Designing a minibinder against a Hydrotalea outer membrane protein

A glycine lies in the middle of this site, its backbone left bare among aromatic and aliphatic side chains. It belongs to the target, a beta-barrel outer membrane protein from Hydrotalea, whose sequence here may be just one domain. All structures and outcomes below are computed predictions, untested by experiment.

The target sequence: MKFYLSCLLLLLSSSLAHAQLEQGTWLVGGAFSFSTDESRTPYPNSTIISVYRNTNFKINPSIGYFLFDKLAAGIKPQFTWYKATPIENSSGTANYTRFWIGPFIRYYLLKPDRQWNFLTEANYQYEITFNKPDKVGSNNYSFNAGPVIYLNSSVGIEFLMGYYYLTYGAGKQFNEFRGIQLNIGLQIHLTK

The starting binder, of 91 residues: QQLTKEELEEAFKNLMKILKILKKEIDRLEKEGKDGEAAIALFLYGFTMNNAATIALAIAVYDADDEDFIDNFYEKLEMMYDFFFGDDDDQ

The binder lays its second helix across the target's strands, with Asn50 and Thr54 hydrogen bonding to the backbone at and around that glycine, Gly30. Each round mutates the best design so far, called the parent, and is compared with it.

What does A64M do at the end of the second helix? Predicted affinity rises. Ala64 only grazes the target's Lys192, whereas methionine packs against the target's Trp26. A long, flexible, nonpolar side chain suits an aromatic ring, which probably explains the gain. This design becomes the parent.

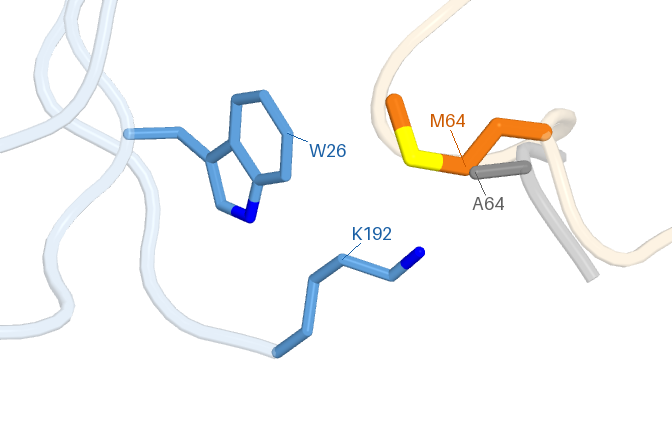
A64M beside the target's Trp26 and Lys192, with the old side chain in gray, the new one in orange and target residues in blue. Here and below, any dashes link polar atoms that lie close in one sampled model; a bond that most other predictions lack is treated as absent in the text.

How do F85L and D87Q fare, in the third helix and the following loop? The prediction is essentially unchanged, so the parent stays. Leucine loses the packing of Phe85 on the target's Phe79 and Thr97, while Gln87 settles against the target's Asn95. Either the ring matters little or the two mutations offset each other.

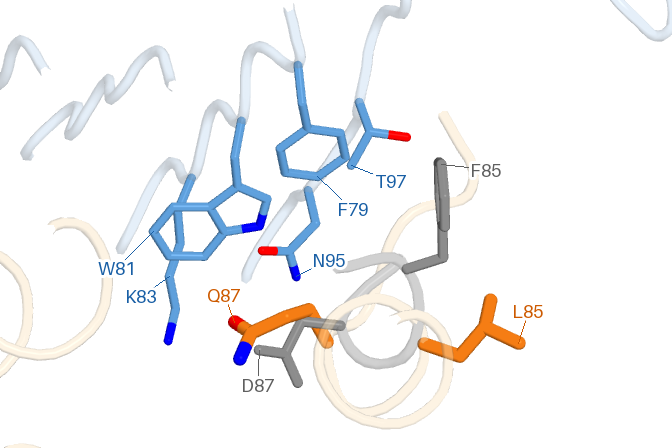
F85L and D87Q with the target's Phe79, Trp81, Asn95 and Thr97.

What happens with L57V and A58W in the second helix? The modelled interface deteriorates sharply. In the parent, Leu57 rests on the target's Pro61 and Ser62, and Ala58 on its Val28. The mutant cannot be placed with confidence, so its contacts are unknown. Tryptophan may be too large for the alanine's space, though the shorter valine could also contribute.

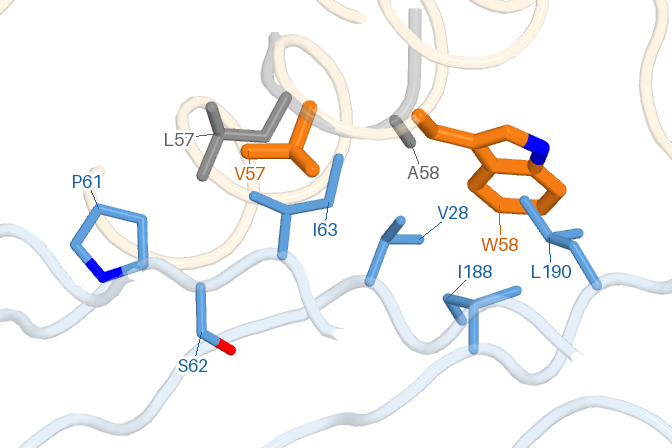
L57V and A58W near the target's Val28, Pro61 and Ser62.

Does D88E, in the binder's tail, make a difference? Predicted affinity holds level, and the mutation is not kept. Asp88 merely brushes the target's Asn95, and glutamate, with the same charge, finds no lasting partner.

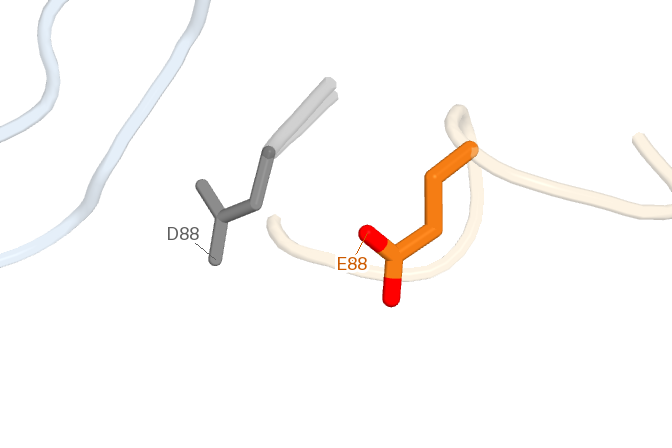
D88E with the old binder laid onto the new pose and no target residue near enough to draw.

And Q2F, in the opening loop? It comes out far behind in the prediction. Gln2 packs on the target's Leu190 and hydrogen bonds to its Thr191, backbone included. Phenylalanine lies against the target's Gln20 and Thr191, but its ring cannot form those bonds, which seem to anchor this end of the binder.

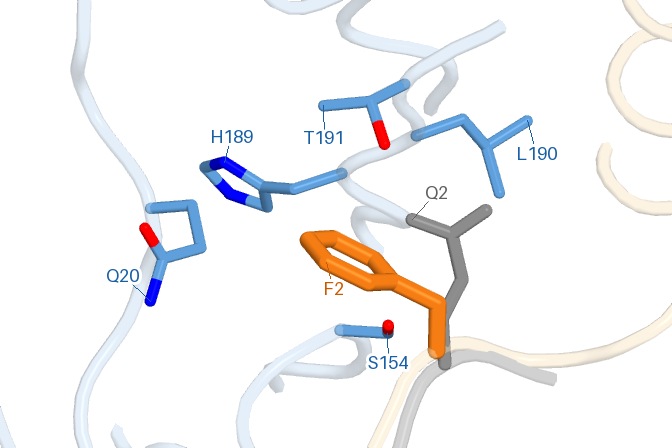
Q2F with the target's Gln20, Leu190 and Thr191.

What comes of L3P in that loop, with L42E in the second helix? The modelled interaction gets stronger. At binder position 3, leucine's contact with the target's Val155 gives way to proline packing on Ile188 and Leu190. Leu42 lies against the target's Phe34, Thr55 and Trp81, whereas glutamate forms salt bridges with Arg53 and Lys83 and a hydrogen bond to Thr55. The binder's Glu30 also picks up the target's Arg53 and Thr85. An acid is a natural match for this basic patch, but the credit cannot be divided between the mutations. Both pass into the new parent.

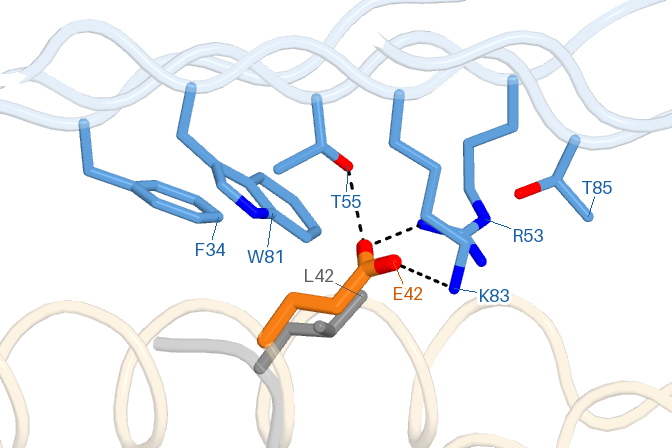
L42E with the target's Phe34, Arg53, Thr55, Trp81 and Lys83.

How do Q1S at the N-terminus and F84M in the third helix compare? They draw level in the prediction and are left behind. Binder residue 1 only skims the target's Asn152 to Ser154 either way. Methionine keeps Phe84's packing on the target's Phe79 but loses Ile59 and a backbone hydrogen bond to Thr97, suggesting some latitude here.

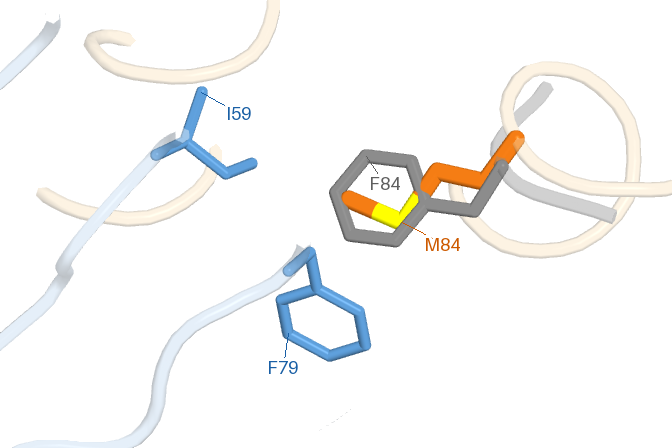
F84M with the target's Ile59 and Phe79.

What about L29A in the first helix and A38L in the second? The modelled interaction stays about as strong, and the parent stands. Binder position 29 has no stable contact before or after. Leu38 packs on the target's Arg53, which alanine hardly reaches, while the binder's Glu30 lets go of Arg53 and Thr85. Gain and loss may cancel.

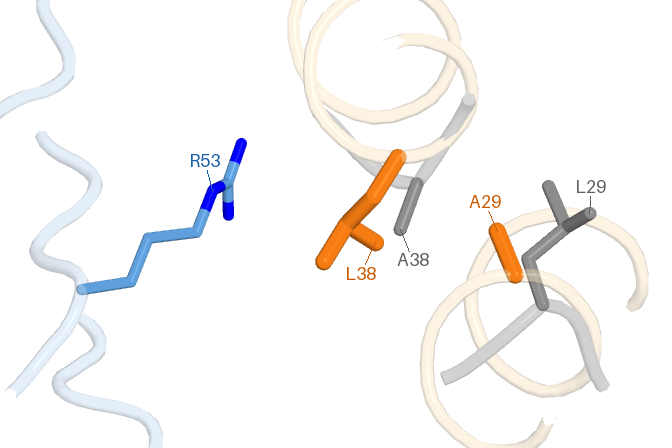
A38L and L29A, with the target's Arg53.

Does Q1S behave differently alongside K24R in the first helix? Predicted affinity again shows no real change, and neither is kept. Serine stays at the fringe of the target's Asn152 to Ser154, and neither lysine nor arginine at binder position 24 engages the target steadily.

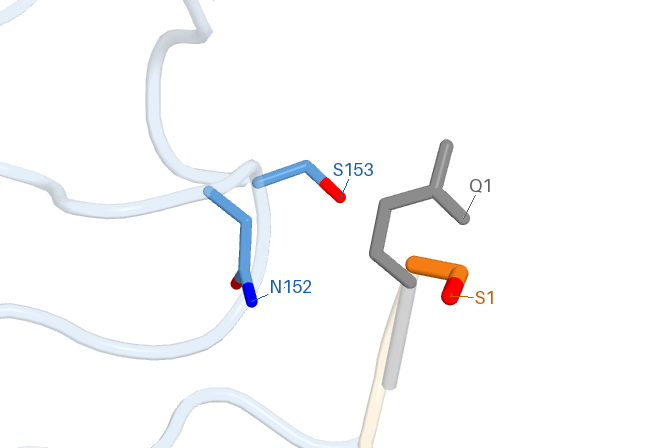
Q1S near the target's Asn152 and Ser153.

Where do A39I and N50F take the second helix? Predicted affinity falls steeply. Isoleucine turns alanine's glancing contact with the target's Phe34, Thr36 and Arg53 into packing. Phe50 still covers the target's Gly30, Phe32 and Ile59, but Asn50's hydrogen bonds to the Gly30 and Ala31 backbone vanish. Covering backbone without a polar partner is a likely cost, although the isoleucine may share the blame.

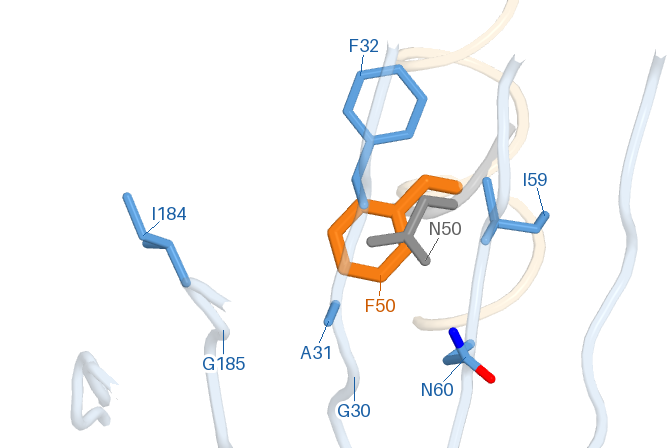
N50F with the target's Gly30, Ala31, Phe32 and Ile59.

What is the effect of F43Y in the second helix and F85R in the third? The pair comes out behind in the prediction. Tyr43 keeps phenylalanine's contacts with the target's Phe32 and Phe34, but brings a hydroxyl into oily surroundings. Arg85 gives up the target's Phe79 and Thr97. Leucine loses those too without evident cost, so the hydroxyl or the new charge may matter more.

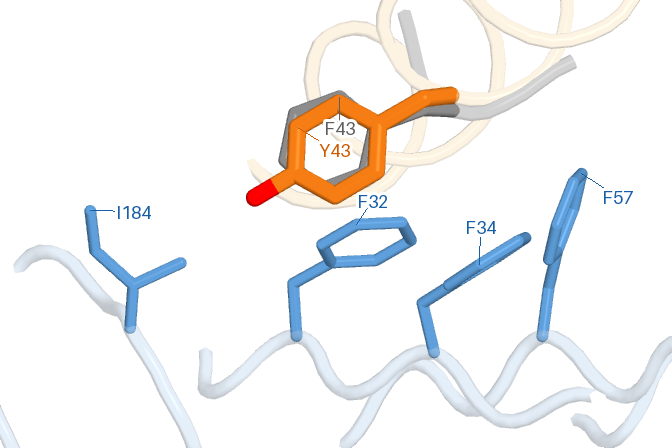
F43Y with the target's Phe32 and Phe34.

How does V61M fare, late in the second helix? The modelled interaction gets weaker. Like valine, methionine touches the target's Trp26, Ile63 and Leu190, but the packing and backbone hydrogen bond with Lys192 disappear. The binder's Met64 also leaves Trp26, so the longer side chain appears to disturb a close fit.

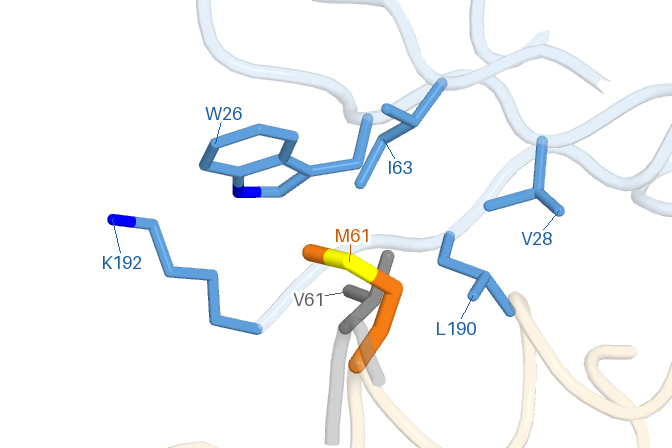
V61M among the target's Trp26, Ile63, Leu190 and Lys192.

What follows from D66K, in the loop after that helix? Predicted affinity drops. Asp66 has no regular partner, and lysine reaches the target's Trp26 and Tyr65. Meanwhile the binder's Val61 loses Trp26, and its Thr54 loses a hydrogen bond to the target's Gly29. The added contact may come at the expense of the helix's seating.

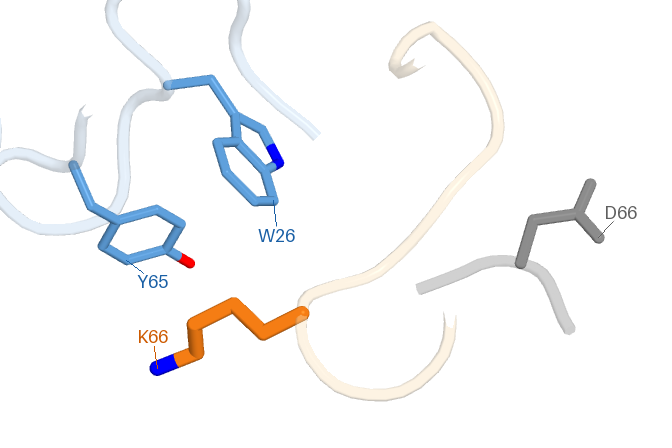
D66K with the target's Trp26 and Tyr65, the old binder laid onto the new pose.

And A39Q with M64G, at opposite ends of the second helix? The modelled interface deteriorates. Gln39, like alanine, scarcely meets the target's Phe34, Thr36 and Arg53. Gly64 gives up the packing on the target's Trp26 and is a poor helix former. That fits the first round's result, though this round does not isolate it.

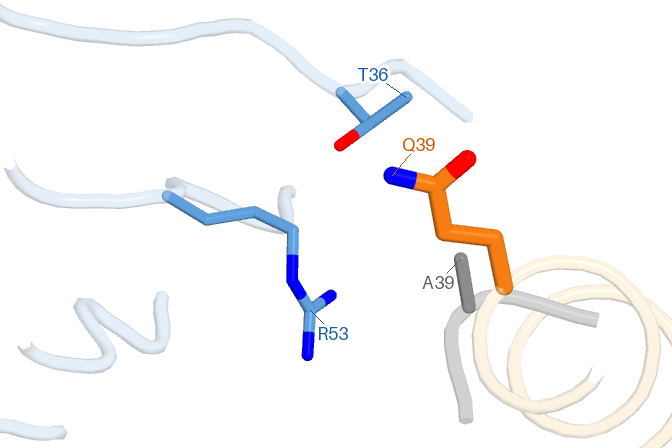
A39Q near the target's Thr36 and Arg53.

What does A58M do on its own? The design lands far behind in the prediction. Alanine sits against the target's Val28, and with methionine no reliable binding arrangement emerges. Together with the earlier tryptophan variant, this suggests that binder position 58 has room only for something small.

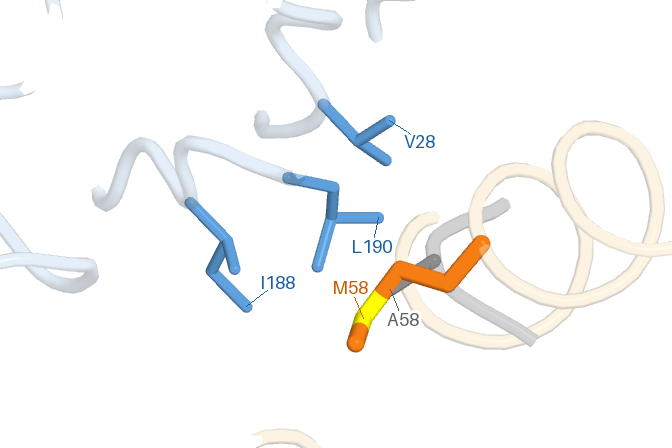
A58M near the target's Val28, Ile188 and Leu190.

How does the second helix respond to L57H and M64R? The modelled interaction weakens. His57 keeps leucine's contacts with the target's Pro61 and Ser62 and adds Ile63, while Arg64 still lies on the target's Trp26. The binder's Glu30 loses the target's Arg53 and Thr85. The contacts give no clear cause, but both mutations put polar groups against largely nonpolar surface.

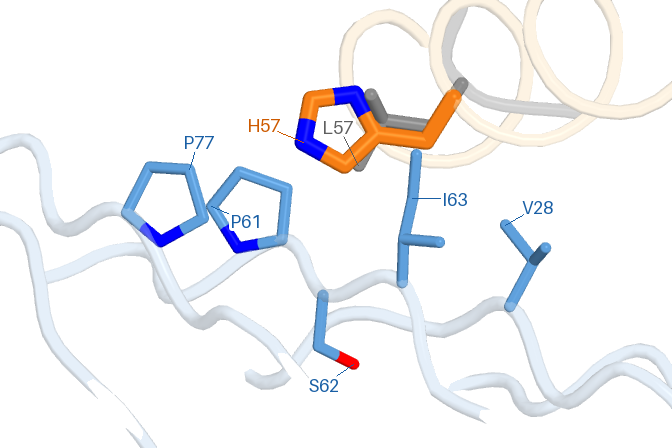
L57H with the target's Pro61, Ser62 and Ile63.

What about A53I in the second helix and F85Y in the third? Predicted affinity falls. Ile53 meets the target's Pro61 just as alanine does, gaining no partner for its bulk, and Tyr85 loses the target's Phe79 and Thr97. Crowding at the proline is plausible, but the mutations are not separated.

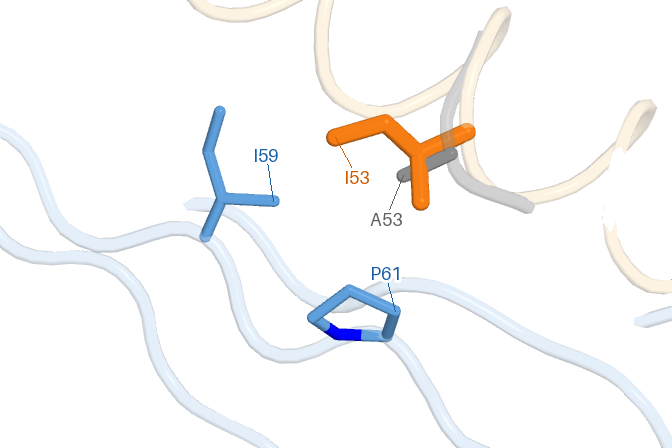
A53I with the target's Ile59 and Pro61.

What do A38R and L57E bring to the second helix? They come out behind in the prediction. Arg38, replacing an alanine at the edge of the target's Arg53, puts positive charge near the target's Lys83, and the binder's Glu30 loses Arg53 and Thr85. Glu57 retains the target's Pro61 and Ser62, adds Val28 and Ile63, and hydrogen bonds to the Gly29 and Ser62 backbone. Repulsion, or the cost of burying an acid, may outweigh those additions.

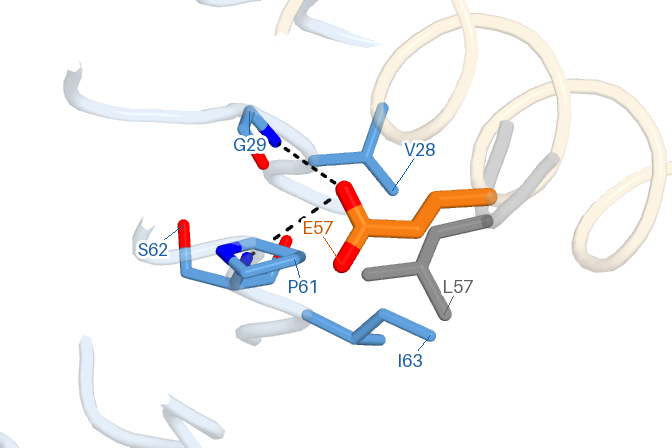
L57E with the target's Val28, Gly29, Pro61, Ser62 and Ile63.

The best design overall carries L3P, L42E and A64M. It comes out far ahead of the start in the prediction, with a confidently modelled interface.

Its sequence: QQPTKEELEEAFKNLMKILKILKKEIDRLEKEGKDGEAAIAEFLYGFTMNNAATIALAIAVYDMDDEDFIDNFYEKLEMMYDFFFGDDDDQ

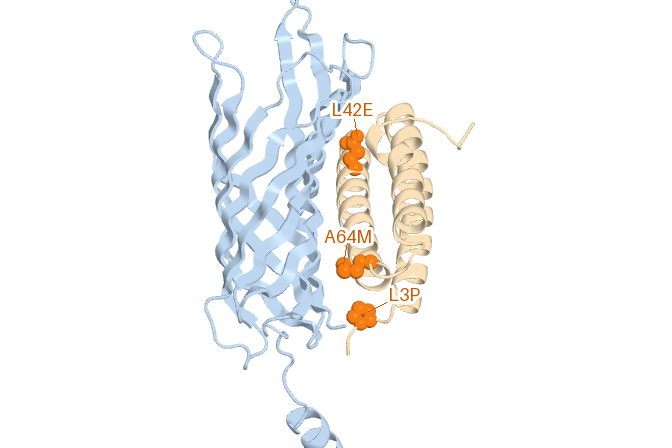
The whole final complex, with the target in pale blue, the binder in pale orange and side chains that differ from the start as orange spheres.

What does this target want from a binder? The predictions favor a closely seated helix, with Asn50 and Thr54 bonding to the target's backbone from Gly29 to Ala31, and alanine at binder position 58 and probably 53. Around these they favor nonpolar side chains: the binder's Phe43 on the target's Phe32 and Phe34, Leu57 on Pro61, and a compact Val61 with a longer Met64 on Trp26. At the edges, the favored design pairs its Glu30 and Glu42 with the target's Arg53 and Lys83, Asp65 with Lys192 and Gln2 with Thr191, and sets Pro3 on Ile188 and Leu190, although Pro3 and Glu42 are tested only together.

The predictions disfavor extra bulk at binder positions 58 and 61, lysine at 66, and a nonpolar ring in place of Gln2. With less certainty, because the mutations come in pairs, they also disfavor a ring at 50, polar residues at 57 and positive charge near the target's basic patch.